Variants of a minibinder against an acetyltransferase

The target is an acetyltransferase with this sequence: MSVGYEAVRKLTAVDLIDGFDCGEPALNLFLQRFALTNQKANSAQTYVCCQDGAVVAFYSLAVGSIDPLVAPARVLKGMARHPVPVMILARLAVDQHHQARGLGKAMLKDALMRTAQAADIAGIRCLLVHAKDDTARRWYEAWEFEPSPTDPYHLFLLLKDLKAMLSG

The binder starts as: MSPAEQEALAERLNTLRLAFVFAYLQADSKEAERRVKRKFRGIFAVIQRAARRLPDNAELQEIHRKFREDMVAQ

The predicted pose of the binder on its target:
Amino acid sequence: MSVGYEAVRKLTAVDLIDGFDCGEPALNLFLQRFALTNQKANSAQTYVCCQDGAVVAFYSLAVGSIDPLVAPARVLKGMARHPVPVMILARLAVDQHHQARGLGKAMLKDALMRTAQAADIAGIRCLLVHAKDDTARRWYEAWEFEPSPTDPYHLFLLLKDLKAMLSG
Amino acid sequence: MSPAEQEALAERLNTLRLAFVFAYLQADSKEAERRVKRKFRGIFAVIQRAARRLPDNAELQEIHRKFREDMVAQ
């Protein structure tokens, strides 16, 4: 992580969010209008990296379940025919002026670590991400996420692979 | 080696490869990449020998292929 960036932590009401611009209006809007509301409602938790009190990167986590039919075969192996419990990496964004500095990698690493911590408490089979475009899809694939058989933009990282990565 | 034993071996070797992938993707310079490759050379050799010993095991071939591509990259 570059000098001047604070450690990743949960979003608070005093964090400066108004200037955040990752180049995607929907992601900007989520941080600015919905992230704290969802956090107070326990529907999603948002984690931020700040510089000088201003948010420069964020991601959100929520728990969920998915239909076995959309999951890769490795996710289903040894599972009963029930909805698959997952952690969802709902959003990950980096401010335009702070891109290409390793913040995306740092945010993903933090999300992997928190997913592993949550999995020590509750059943989580894999981490699920929805890639917005081909660039994002290829980026997640480089991190060994594997695509859904029904939608290549829905990608899964099996918990045991996630833990293997973190053990290095 | 039985099919079950081969599956267990492939799983163990893929776990070691994934540790490499994580370190390699976090490297922020060519020097850091070289250090990671050096750290994992022994593990790569083990995977290579396993793939050569079991040429018909498609999973081991893929594990070796992926690792080799990263190790020879400039």

Everything said here about structures and binding comes from computational prediction, not measurement.

Following K66Y, in its third helix, the binder is predicted to hold the target less tightly. K66 forms a salt bridge with target E144, and with tyrosine there the binder has no reliable placement. Losing the charge pair is the likely cause, and the starting design remains the parent sequence.

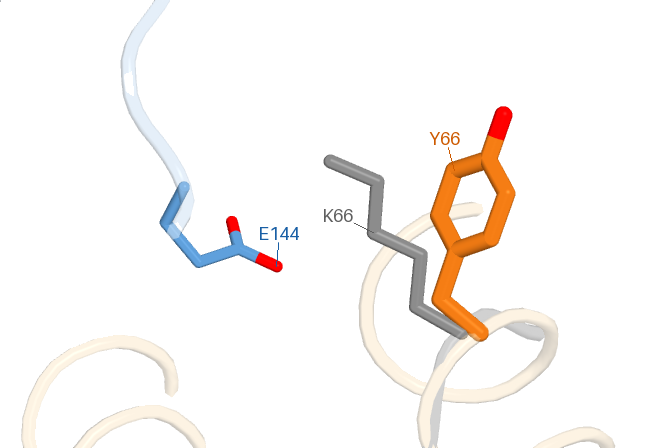
K66Y overlaid on the parent's pose beside target E144, with the old side chain gray, the new one orange and the target blue. Here and below, any dashes link polar atoms that lie close in one sampled model; a bond that most other predictions lack is treated as absent in the text.

If the binder is given D70K, also in helix 3, it is predicted to bind better. Neither side chain makes a lasting contact with the target, and binder Q26 loses its hydrogen bond to target K109, so the contacts don't explain the gain. Perhaps it helps to remove a negative charge from the helix that approaches target E144. D70K is carried forward.

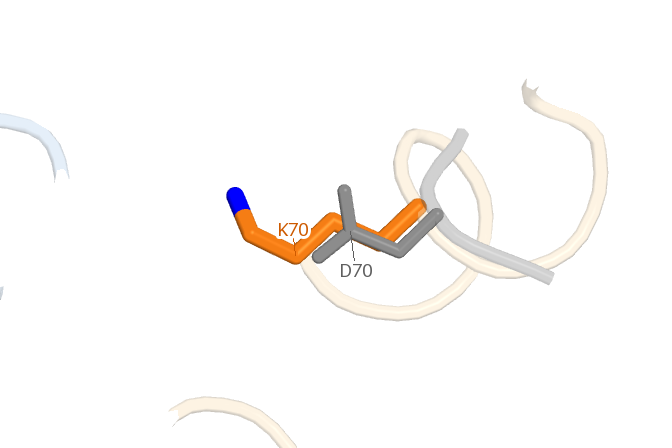
D70K, with no target residue near enough to draw.

The next design, A19Q in helix 1, is modelled as a better binder. Alanine only grazes target A164, M165 and G168, whereas glutamine rests against G168 and hydrogen-bonds to S167. The bond from binder Q26 to target K109 also returns. A larger side chain seems to reach the end of the target chain more easily, and A19Q joins the parent sequence.

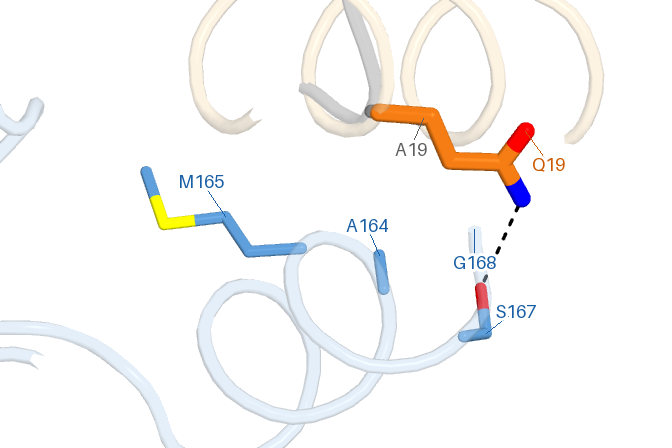
A19Q with target A164, M165, S167 and G168.

With L18R, predicted binding comes out far weaker than for the parent sequence. L18, on helix 1, nestles among target E144, D161, A164 and M165, while the arginine variant finds no convincing way to dock. The acidic neighbors might seem to invite a positive charge, but leucine probably fits against their aliphatic stems and the nonpolar A164 and M165, a spot ill suited to a long, charged group.

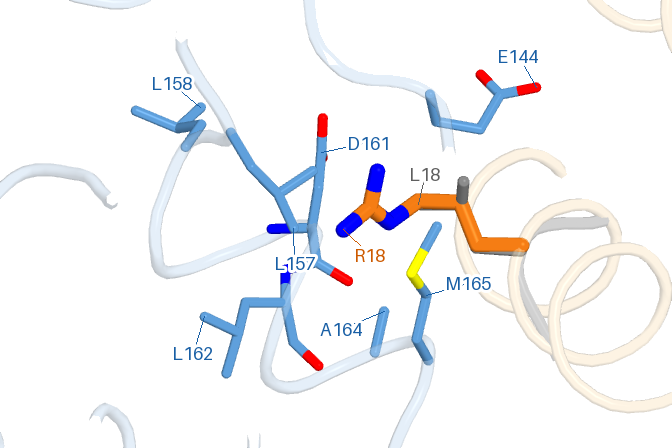
L18R overlaid on the parent's pose, with target E144, L157, L158, D161, L162, A164 and M165.

L18D, applied to the same parent, is expected to yield a much looser binder. Again the leucine's packing gives way to an uncertain binding mode. Aspartate offers little nonpolar surface and would put a negative charge beside target E144 and D161, which presumably repel it.

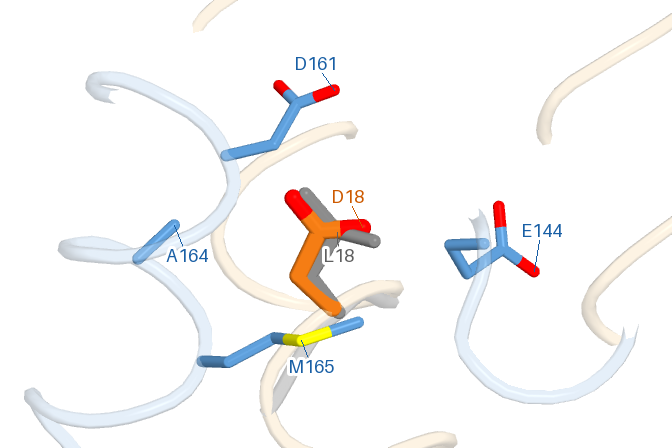
L18D overlaid on the parent's pose, with target E144, D161, A164 and M165.

Following L18K, the binder is predicted to bind far less tightly, and it too lacks a well-defined position on the target. Lysine could in principle pair with the nearby acids, but that apparently cannot replace leucine's close fit against target A164 and M165. Charges of both signs fare badly here, and L18 stays.

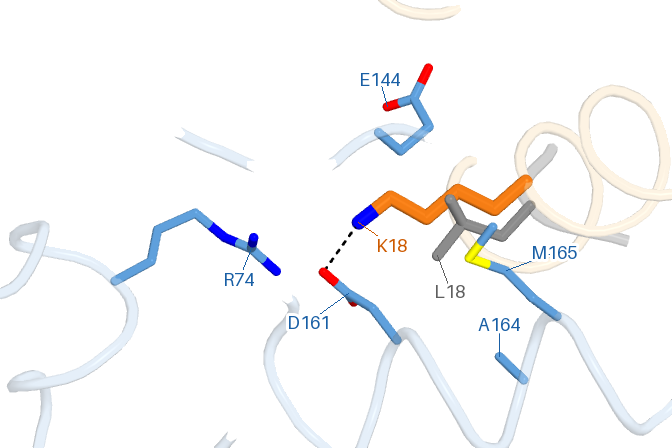
L18K with target R74, E144, D161, A164 and M165.

If the binder is given K70M, it is expected to bind much as before. In the parent sequence K70 just brushes target A142, and methionine makes no persistent contact. That a neutral residue serves equally well suggests the earlier gain came from removing aspartate more than from adding a positive charge. The parent keeps K70.

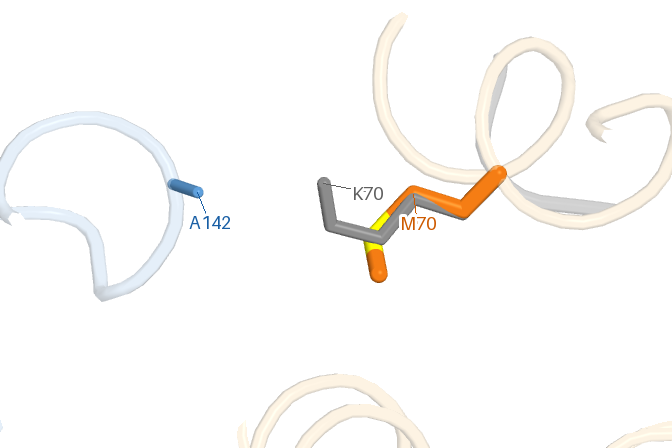
K70M beside target A142.

Q19I is predicted to be a neutral change. Isoleucine gives up the hydrogen bond to target S167 but still lies against G168. The bond therefore looks dispensable, and what both residues offer over alanine may simply be enough bulk to meet the target. Q19 is retained.

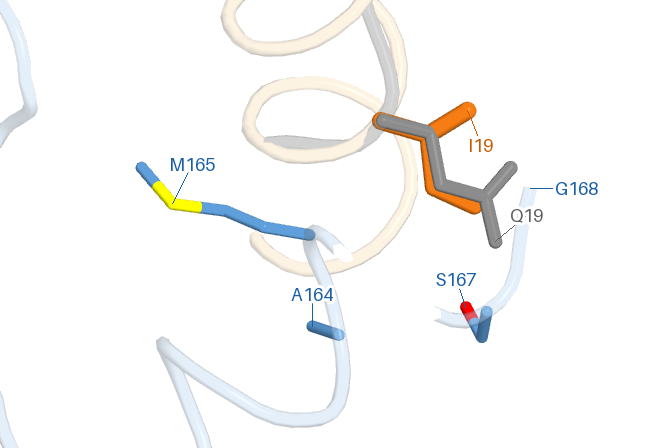
Q19I with target A164, M165, S167 and G168.

With Y24L, near the end of helix 1, computed binding comes out far stronger than for the parent sequence. Tyrosine has no stable contact with the target, but leucine sits against target W143, with a backbone hydrogen bond to target K105. Its neighbors adjust too: binder V21 now meets W143, binder F22 moves from W143 to target L112, and binder L25 trades its backbone bond to K105 for packing against that residue. The salt bridge from binder E7 to target K77 is lost. A plausible reading is that the bulky ring had kept this stretch of helix from settling onto the target. Y24L is carried forward.

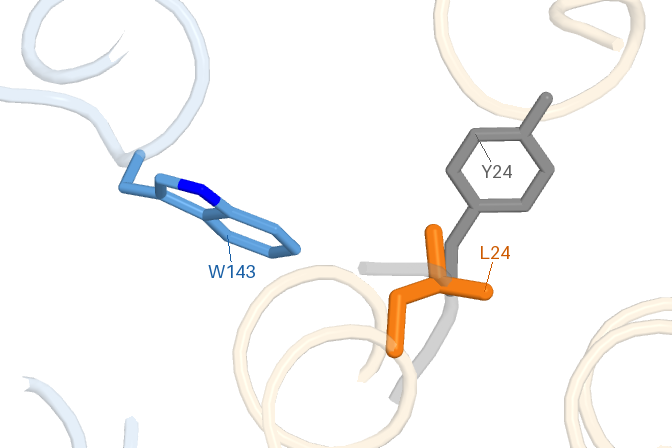
Y24L beside target W143.

R65E, applied to this new parent, is predicted to yield an equivalent binder. Neither arginine nor glutamate at this helix 3 position engages the target consistently, which may be why even a charge reversal matters so little. The change is not kept.

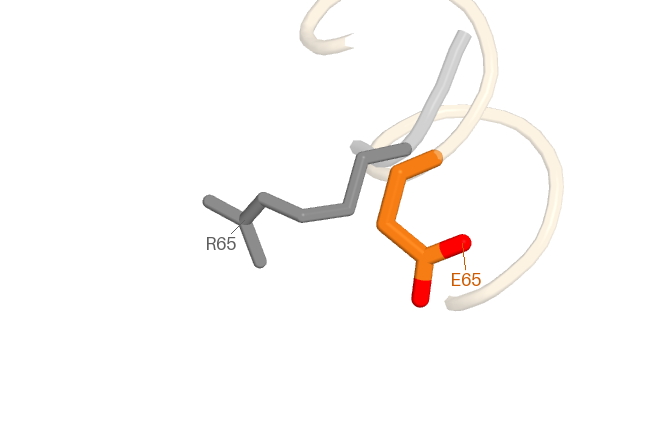
R65E, with no target residue within drawing range.

Following L18F, the binder is expected to bind much less tightly. Phenylalanine touches the same target residues as leucine: E144, D161, A164 and M165. Binder Q26 even gains a hydrogen bond to target K109, and binder K70 a salt bridge to E144, though binder L25 loses touch with target L108. These contacts hardly account for so large a drop. The ring may be too big for the site and tilt the helix, so shape seems to matter at position 18 as well as nonpolar character.

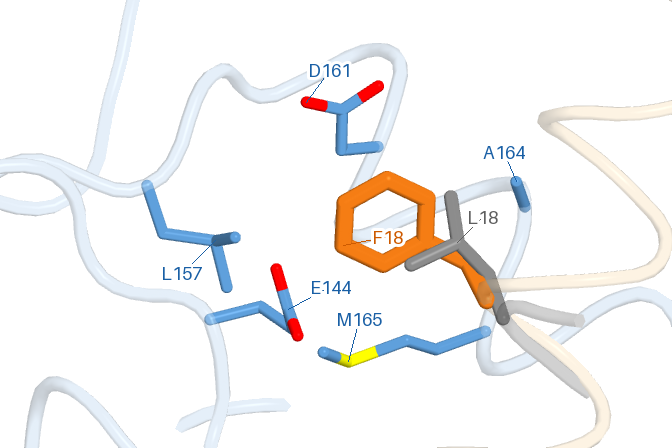
L18F with target E144, L157, D161, A164 and M165.

If the binder is given F22V, in helix 1, it is predicted to bind far worse. Phenylalanine spans target K109, L112, M165 and L166, of which valine reaches only M165. Binder V21 and L24 also come away from target W143, and the backbone bond to target K105 slips from L24 back to L25. The large ring appears both to fill a hydrophobic patch and to hold its neighbors in place, and F22 stays.

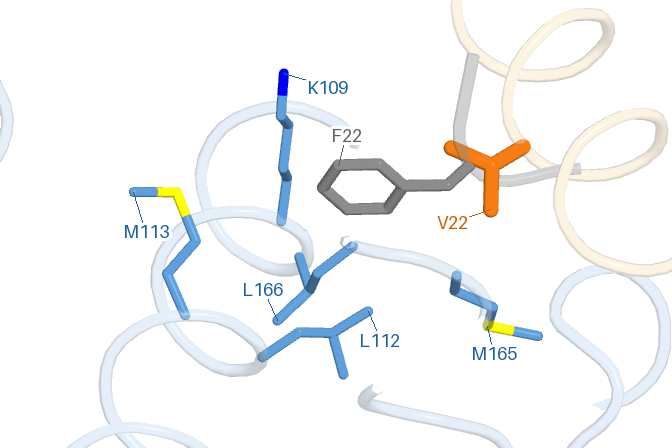
F22V with target K109, L112, M113, M165 and L166.

T15V, earlier in helix 1, makes essentially no difference to computed binding. Threonine and valine are nearly the same shape and both lean on target A164, so the hydroxyl seems to contribute little. The parent sequence is unchanged.

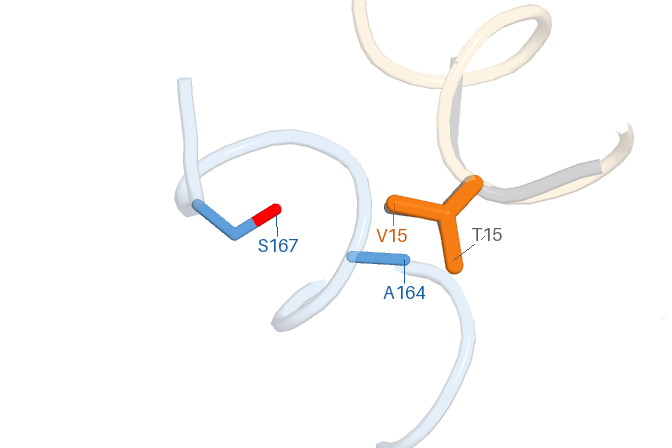
T15V with target A164 and S167.

With V46I, modelled binding comes out about equal to the parent's. The position lies in helix 2, where neither residue holds a contact with the target, so an extra methylene presumably has little to act on. V46 remains.

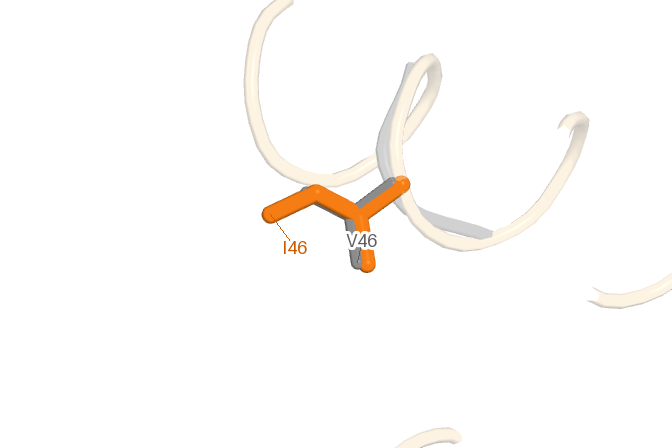
V46I, with no target residue close enough to show.

L25R, applied to the parent sequence, is predicted to yield a far looser binder. At the end of helix 1, leucine fits among target K105, L108, K109 and W143. Arginine keeps only W143 of these and picks up A142. Binder V21 and L24 lose W143 as F22 returns to it, and the backbone bond to K105 passes from binder L24 to Q26. A positive charge is probably unwelcome in a nonpolar site flanked by lysines, and avoiding it may shift the helix. L25 is kept.

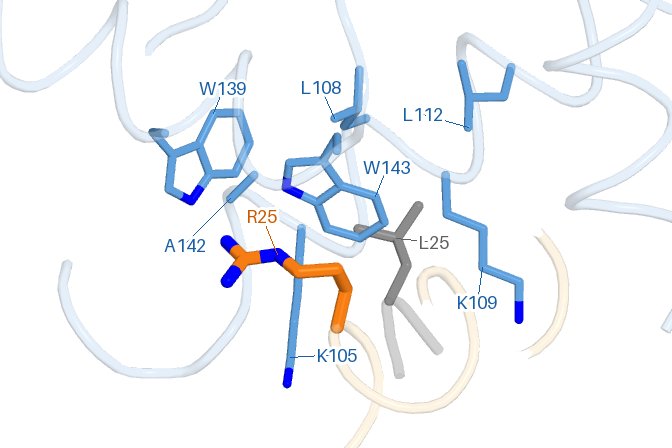
L25R with target K105, L108, K109, L112, W139, A142 and W143.

Following L24E, the binder is expected to bind about as tightly as the parent sequence. Glutamate preserves both the backbone bond to target K105 and the contact with target W143, presumably through its methylenes. Binder E33 adds a salt bridge to K105 and binder K70 reaches W143, with no net benefit. This suggests that the gain at position 24 owes more to losing tyrosine than to leucine in particular. The parent keeps L24.

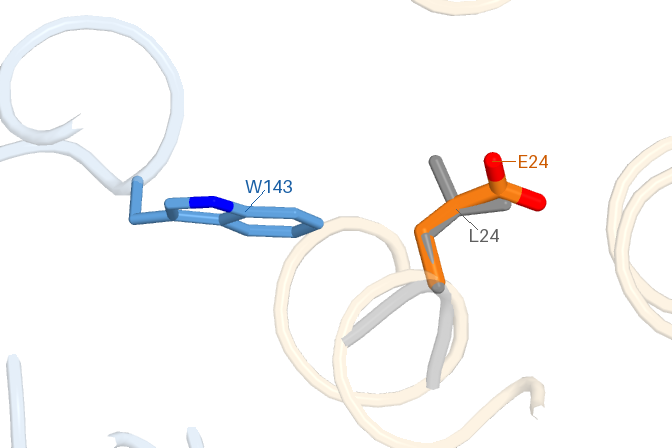
L24E beside target W143.

The best design overall carries A19Q, Y24L and D70K, and is predicted to bind far better than the start, with a confidently modelled interface. Its sequence is: MSPAEQEALAERLNTLRLQFVFALLQADSKEAERRVKRKFRGIFAVIQRAARRLPDNAELQEIHRKFREKMVAQ

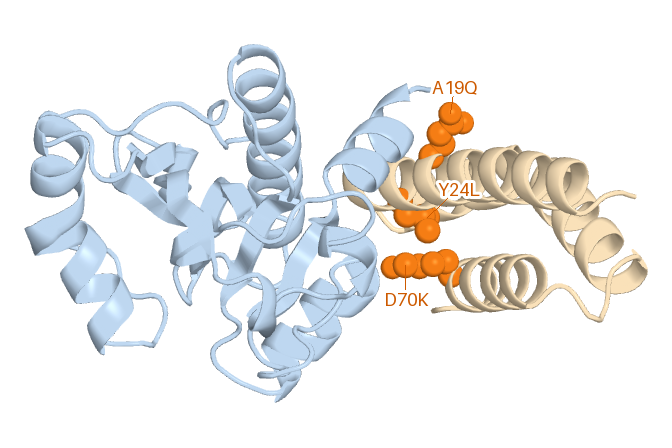
The whole final complex, with the target pale blue, the binder pale orange and the side chains that differ from the start as orange spheres.

The predictions favor a binder that lays a closely fitted nonpolar face of helix 1 across the target. Binder positions 18, 22 and 25 carry that face: leucine at 18 against target A164 and M165, a large ring at 22 reaching target L112 and L166, and leucine at 25 between target L108 and W143. Around them the binder has more latitude. Position 24 does well with leucine or glutamate against W143, position 19 with glutamine or isoleucine reaching target G168, and position 15 with threonine or valine. Binder R17 and K66 both form salt bridges with target E144, and the lysine, the only one of them varied, is worth keeping. Position 70 accepts lysine or methionine, although in the final model the lysine hydrogen-bonds to the backbone of target A142.

The predictions disfavor a charge or an aromatic ring at binder position 18, a small residue such as valine at 22, arginine at 25, tyrosine at 24 or 66, alanine at 19 and aspartate at 70. Above all, charged target residues around a packing site are not, by themselves, a reason to put a charge into it.